The target is an antibiotic biosynthesis monooxygenase from Burkholderiaceae.

Target sequence: MHAVIVTFEVLPEKVDLFRDAILANAAISLETEPGCVTFDVLKSPTAPQFMLYEIYRNADAFQLHLGMSHFHDFDRISTDWVVSKKVEEFGRINNVT

Starting minibinder: SREREERIARILRAINVPLTIALRLIKEVAKGEDGGEMRDDKIRLIEFNLRNITNMIKMILAQ

A model of the two together, with the target as the first chain:
């Protein structure tokens, strides 16, 4: 399993727009990409910050995700709303089933 | 097959997400209470959500 942690800080006035875009992107990623196992969207209760917890079957599945039209469309519509974005990748080491 | 039917059902349920968002945004735009930039952002976001729905329908039809 290949884990991807994405954190976004967004313009406060764009939080609702960003939420709407990422919820759609999460739904289509999870239900249409066989290699996408988990796509959790978390929001800070107090700050204009989101965290995505994504699990892919392997690193190649994540690379396929980055090439999907729904990913590119999300990136395009949201780019002016994002103050900062951080992407971290991890391999799962504790479960082998 | 049951697997194909279950996959189609999952995609159909997932369509509800962008559909619900698009319908709410249309009502918000129709109220006319947003400034120009916010109104334009909402219109682009409606189009974005409709495009996602179209893509998911294409995936169903390709099954």
């Amino acid at each position: 399993m290949h884990a991807v942690i994405v954190t976004f800080e967004v313009l406060p006035e764009k939080v609702d727009l960003f939420r709407d875009a990422i919820l759609a992107n999460a739904a289509i990623s999870l239900e249409t990409e066989p290699g996408c196992v988990t796509f959790d969207v978390l929001k800070s209760p107090t700050a204009p910050q989101f965290m995505l917890y994504e699990i892919y079957r392997n690193a190649d599945a994540f690379q396929l995700h980055l090439g999907m039209s729904h990913f590119h469309d999300f990136d395009r519509i949201s780019t002016d709303w994002v103050v900062s974005k951080k992407v971290e990748e991890f391999g799962r080491i504790n479960n082998v089933t | 097959s049951r697997e194909r039917e279950e996959r189609i059902a999952r995609i159909l349920r997932a369509i509800n997400v962008p559909l619900t968002i698009a319908l709410r945004l249309i009502k918000e735009v129709a109220k006319g209470e947003d400034g120009g930039e916010m109104r334009d952002d909402k219109i682009r976001l409606i189009e974005f959500n409709l495009r996602n729905i179209t893509n998911m329908i294409k995936m169903i039809l390709a099954q």

Every structure and binding outcome here is a computational prediction, not a measurement.

Step 1. With the binder edits A14→P and L45→Y, is binding stronger or weaker than in the starting design, our first baseline?

Prediction: Much weaker. In the baseline, A14 on the binder's first helix rests against target E31, while L45 on its second helix nestles among target L17, D20, A21 and I77. The variant cannot be placed reliably on the target. Proline may disrupt the helix and tyrosine may crowd the leucine's site, but their effects can't be separated.

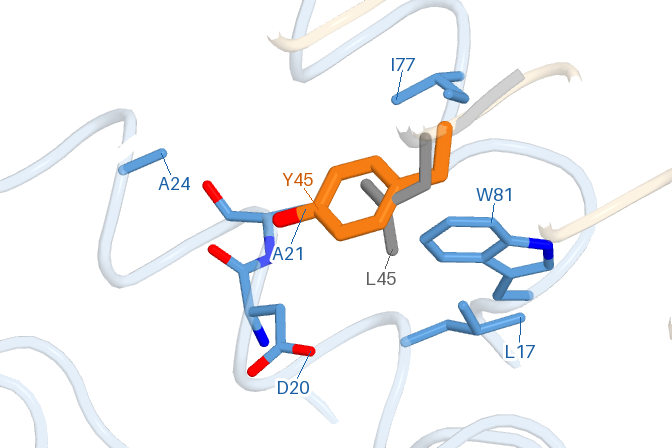
L45→Y near target L17, D20, A21 and I77, with the old side chain gray, the new one orange and target residues blue. Only one of the repeated predictions is pictured each time, with dashes for its possible hydrogen bonds; the discussion ignores those that don't recur across predictions.

Step 2. Do V17→F and M38→V impair binding to the target?

Prediction: Yes, severely. Binder V17 touches target A27, and phenylalanine extends that contact to L23 and A24. Meanwhile, shortening binder M38 to valine gives up its contact with target L17. The ring may be too bulky, or the methionine's reach may matter more than anything the ring adds.

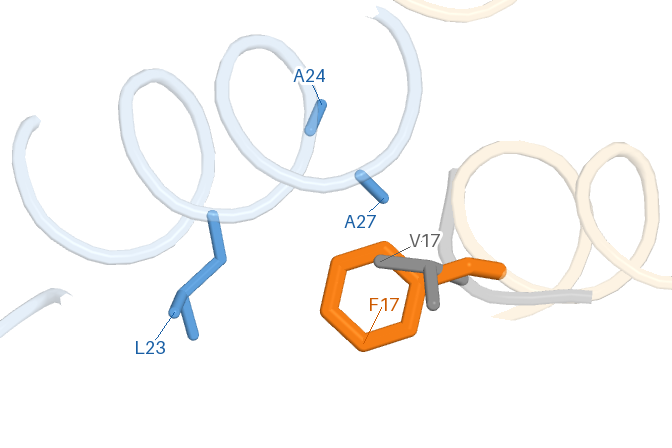
V17→F beside target L23, A24 and A27.

Step 3. Could R24→Y give the binder a tighter hold on the target?

Prediction: No, a far looser hold. R24, on the first helix, forms a salt bridge with target D20, despite lying near the target's positive R19. Tyrosine finds no lasting contact, and binder L45 also loses touch with D20. This lone edit suggests that the salt bridge is worth more than any relief from repulsion by R19.

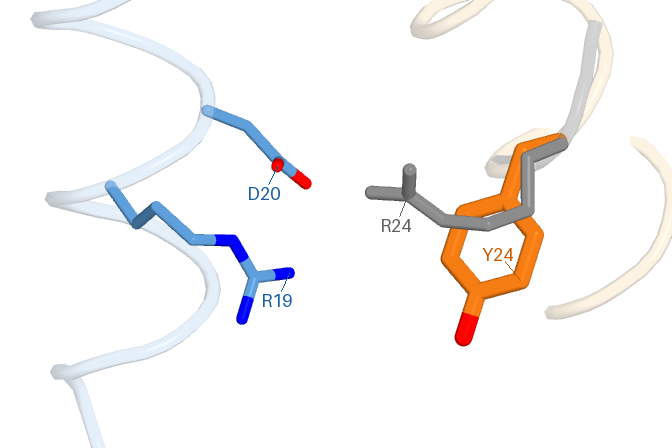
R24→Y with target R19 and D20.

Step 4. Which binds the target more tightly, the A14→S variant or the baseline?

Prediction: The baseline, by a wide margin. Serine keeps alanine's contact with target E31 and adds a hydrogen bond to it. Binder R44 and R51 also settle against target I77 and D73, respectively. These gains don't explain the result. One possibility is that serine, which favors helices less than alanine does, makes the first helix less stable.

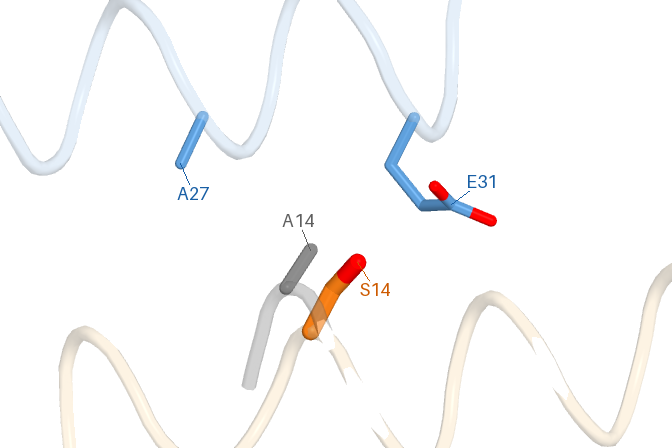
A14→S next to target A27 and E31.

Step 5. Do R24→F, R44→E and N55→Y together weaken or strengthen association with the target?

Prediction: They weaken it greatly. On the second helix, E44 gains a salt bridge with target R76 and closer contact with I77, while Y55 lies against target I28 and T32, where asparagine only grazed S69. But F24 gives up the bridge to target D20, and binder L45 loses D20 too. The echo of step 3 makes position 24 the likely culprit.

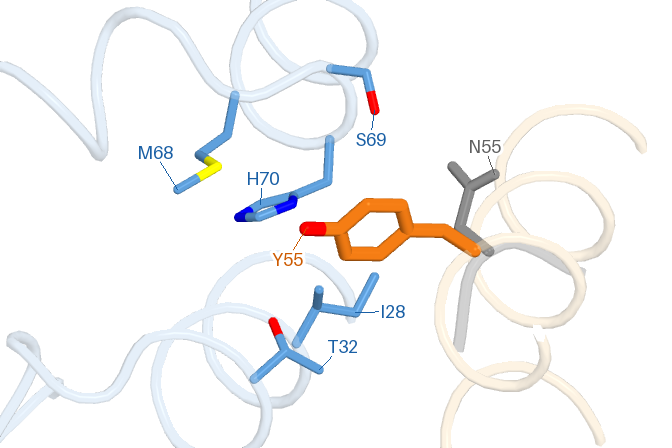
N55→Y among target I28, T32, S69 and H70.

Step 6. What do R10→I, I21→V and F48→N do to complex formation?

Prediction: Complex formation is strongly disfavored. Binder I10 still touches target E31 but cannot form arginine's salt bridge. V21 stays against target D20, though binder L45 loses that contact. F48 spans target A21, D73, F74 and I77, whereas asparagine reaches only D73. Uncovering this mostly hydrophobic patch is plausibly costly, and a new hydrogen bond from binder D41 to target W81 does not rescue the variant.

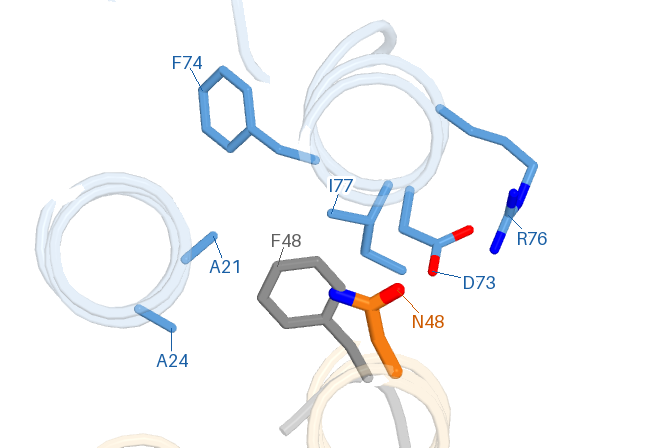
F48→N facing target A21, D73, F74 and I77.

Step 7. Is binding stronger or weaker with R24→F, D41→W and L45→I?

Prediction: Much weaker. No dependable binding arrangement emerges, so only the old contacts can guide us. The edits remove the charges that pair binder R24 with target D20 and binder D41 with target K14. They also put a large ring where D41 meets target L17 and W81, and change the branching of the well-surrounded L45. Any of these could contribute.

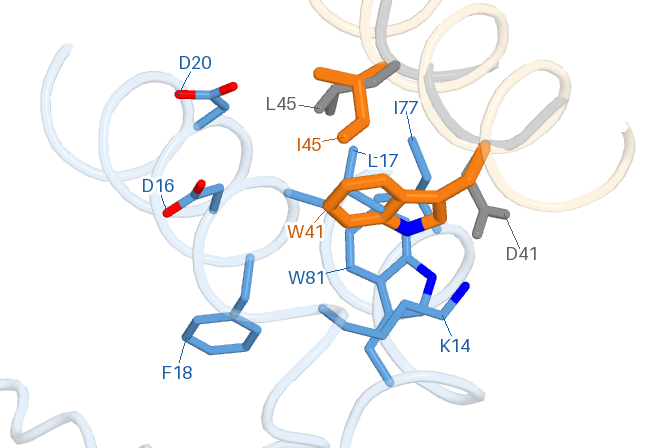
D41→W and L45→I, overlaid on the baseline's pose, near target K14, L17, D20, I77 and W81.

Step 8. Does the pair K42→Y and R44→L impair binding?

Prediction: Yes, badly. Binder K42 and R44 only brush target L17 and I77, respectively, and their replacements make fuller contact. However, the salt bridge from binder E37 to target K14 disappears. Removing two positive charges may also unsettle the binder's second helix, which has several acidic residues nearby. Extra hydrophobic contact here seems not to be enough.

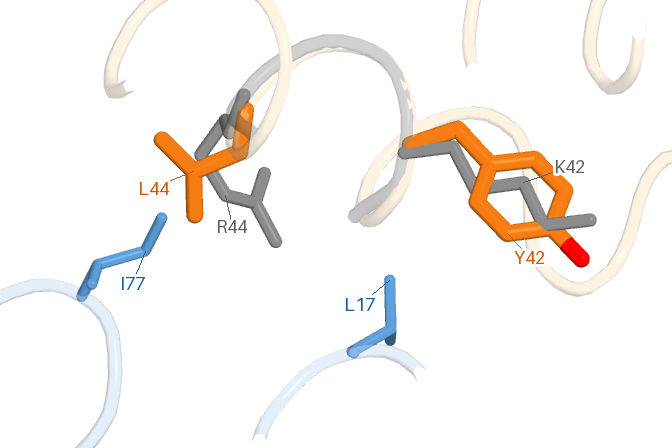
R44→L and K42→Y alongside target I77 and L17.

Step 9. Could R24→K with N55→H tighten the binder's hold?

Prediction: No, the hold is looser. Lysine keeps the bridge to target D20 and remains near R19, but binder L45 slips away from D20. H55 merely skims target S69 and H70, adding little over asparagine. The drop is smaller than in the variants with an aromatic residue at 24, which fits the idea that positive charge matters there.

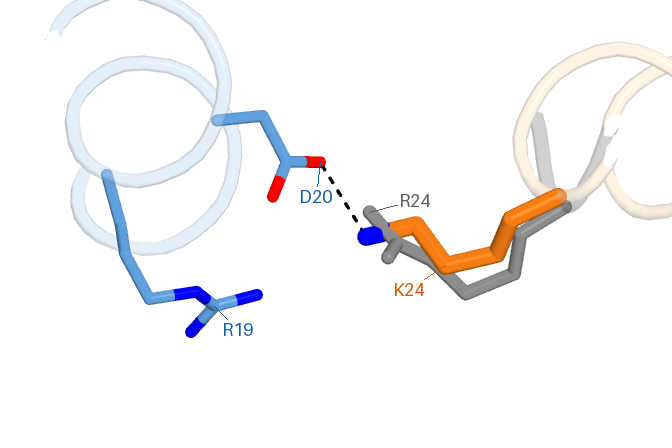
R24→K close to target R19 and D20.

Step 10. Compare the variant carrying E37→G and R51→K with the baseline: which binds more tightly?

Prediction: The baseline does. G37 loses glutamate's salt bridge to target K14, although binder M38 now touches that lysine. K51 keeps arginine's bridge to target D73 and sits snugly against it. The lost charge pair, or glycine's added flexibility, looks the likelier cause. None of the edits so far is carried forward.

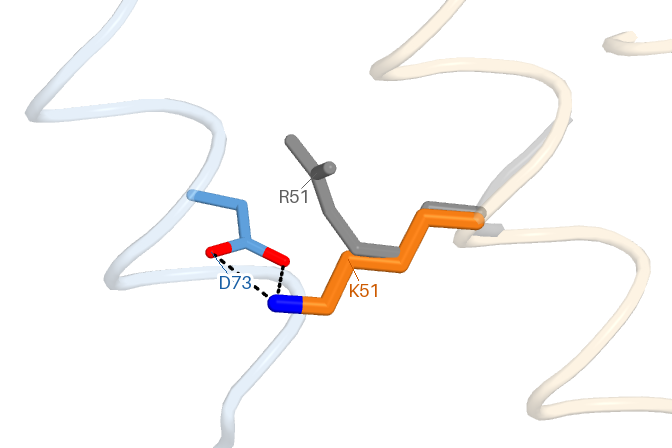
R51→K opposite target D73.

Step 11. Do R44→A, N49→L and L61→K weaken or strengthen the association?

Prediction: They strengthen it, and this variant becomes the baseline. The edited sites hardly engage the target. A44 grazes target I77 as arginine did, L49 grazes target A24 where asparagine grazed D20 and A24, and position 61 makes no lasting contact either way. Elsewhere, binder N52 gains contact with target H70. The contacts explain little, but leucine suits a helix better than asparagine, and lysine suits an exposed site better than leucine, so the benefit may lie in the binder's own fold.

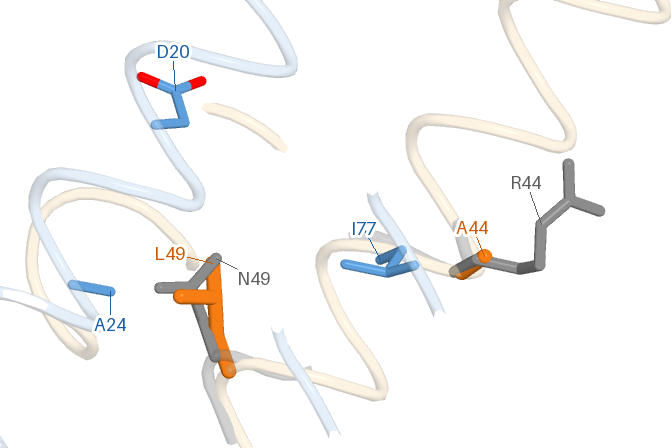
N49→L and R44→A near target D20, A24 and I77.

Step 12. How do D41→S, L45→Q and N55→V affect complex formation?

Prediction: It is heavily disfavored. The modelled binder no longer settles into a trustworthy position. Serine removes the charge that pairs with target K14, and glutamine brings a polar group to leucine's site among target L17, D20, A21 and I77. Valine replaces an asparagine that only brushed target S69. Tyrosine, isoleucine and glutamine at 45 have now all accompanied an uncertain placement, though always alongside other edits.

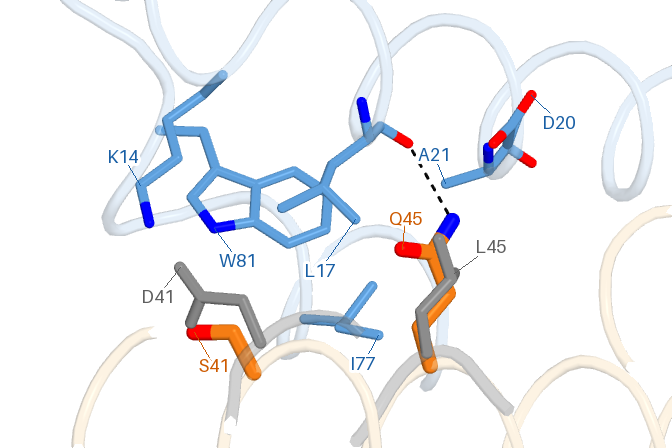
L45→Q and D41→S with target K14, L17, D20, A21, I77 and W81.

Step 13. With R24→K and A44→V, is binding stronger or weaker?

Prediction: Weaker, so the baseline stands. K24 again keeps the bridge to target D20, and V44 presses more closely on target I77 than alanine does. Yet binder E37 loses its bridge to target K14, L45 loses target I77, and F48 loses target A21. Valine may nudge the second helix out of place, but lysine at 24 also appeared in a losing variant in step 9, so either edit could be responsible.

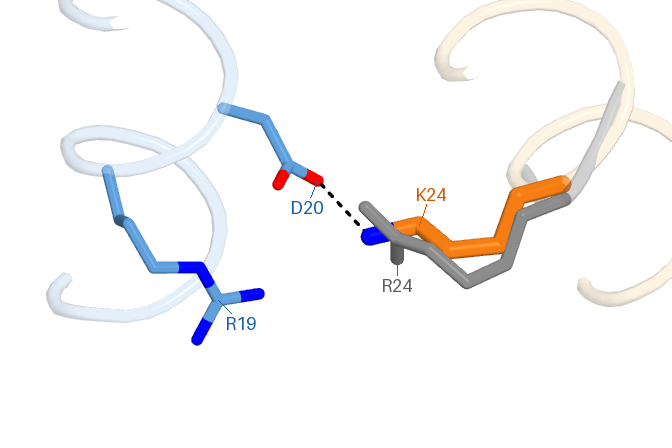
R24→K by target R19 and D20.

Step 14. Do A44→R and N52→Q impair binding?

Prediction: No, they improve it, and both enter the baseline. The restored R44 only brushes target I77, as alanine did. Q52 keeps asparagine's contacts with target I28 and H70 and adds a hydrogen bond to D73, presumably thanks to its extra methylene. On the first helix, binder R13 gains a salt bridge with target E31. Glutamine offers the more direct explanation, though it is not tested alone.

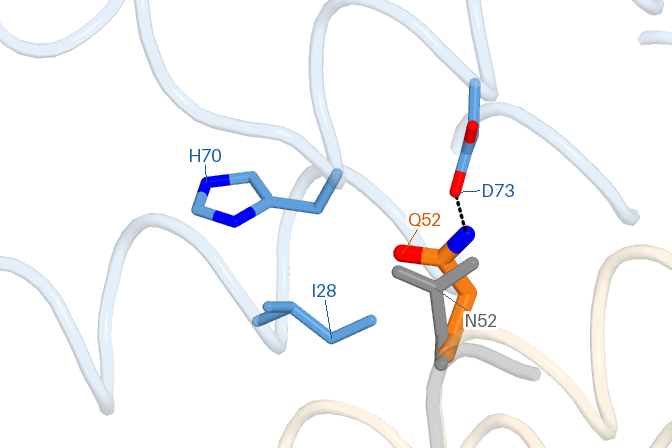
N52→Q between target I28, H70 and D73.

Step 15. Could R51→K by itself give the binder a tighter hold?

Prediction: Yes, a tighter hold, and the edit joins the baseline. By this stage, binder R51 makes only glancing contact with target D73. Lysine lies against D73 and forms a salt bridge, which apparently outweighs having the target's positive R76 nearby. The same edit was part of the losing pair in step 10. That points to E37→G as the problem there, although the surrounding design has since changed.

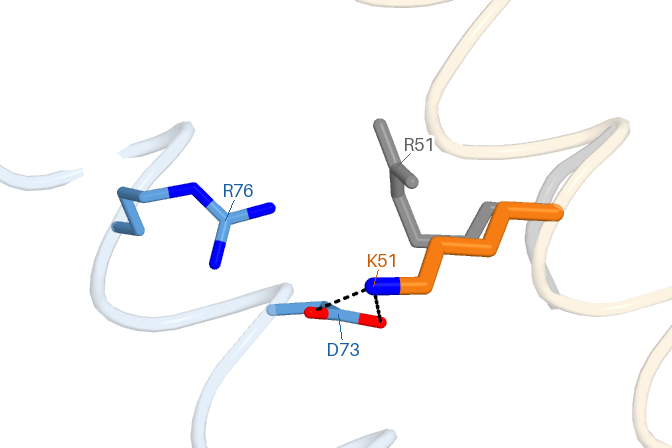
R51→K beside target D73 and R76.

Step 16. Which binds more tightly, the baseline or a variant with I21→S, K51→V and Q52→R?

Prediction: The baseline, by far. S21 adds a hydrogen bond to target D20, and binder V17 and P18 gain contact with target L23 and A24, respectively, while L45 loses D20. V51 cannot form lysine's salt bridge to target D73. R52 still touches target I28 and H70 but lacks glutamine's hydrogen bond to D73. Losing both polar links to that aspartate probably outweighs the gains.

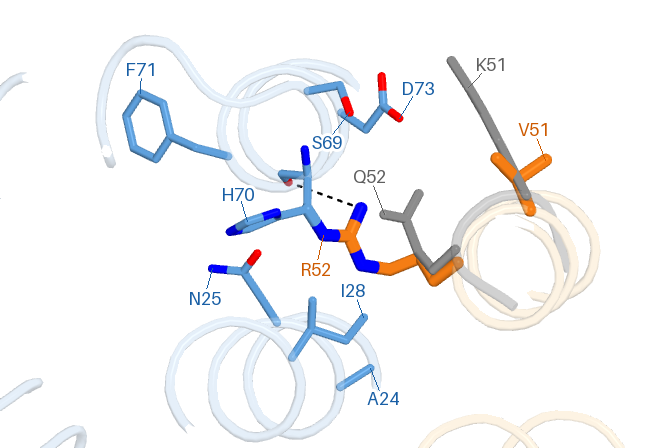
Q52→R and K51→V around target I28, H70 and D73.

The best design is therefore the one from step 15, which differs from the start by N49→L, R51→K, N52→Q and L61→K. It is predicted to bind far better than the starting design, with a confidently modelled interface.

Final sequence: SREREERIARILRAINVPLTIALRLIKEVAKGEDGGEMRDDKIRLIEFLLKQITNMIKMIKAQ

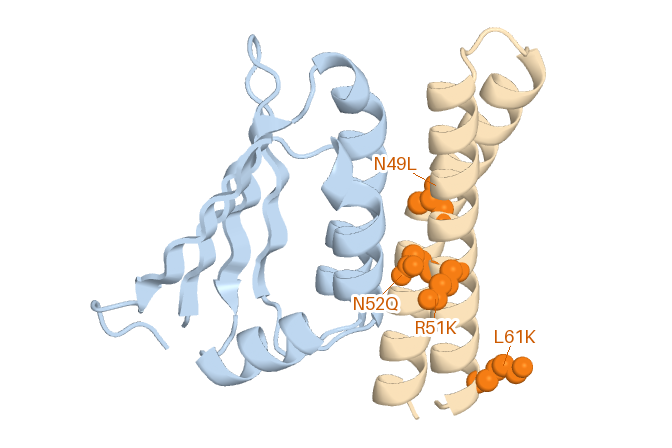
The final complex, with the target pale blue, the binder pale orange and side chains that differ from the start as orange spheres.

For this target, the predictions favor a hydrophobic center framed by matching charges. On the binder's second helix, that means leucine at 45 against target L17, D20 and A21, and phenylalanine at 48 across A21, D73, F74 and I77. Flexible methionines extend the contact, with M38 on target L17, M56 on I28 and T32, and M59 on T32. On the first helix, A14, V17 and I21 offer modest nonpolar side chains to target E31, A27 and D20, and R10 also meets E31.

Around that center, the favored pairings are binder R24 with target D20, acidic E37 and D41 with target K14, and K51 and Q52 with target D73. The single edits give the clearest guidance: keep arginine over tyrosine at 24 and alanine over serine at 14, and prefer lysine at 51 in the final setting. Combined edits also argue against changing L45, shrinking F48 or stripping charges from the salt bridges. New rings or hydrogen bonds come with no predicted gain in variants that give up those anchors.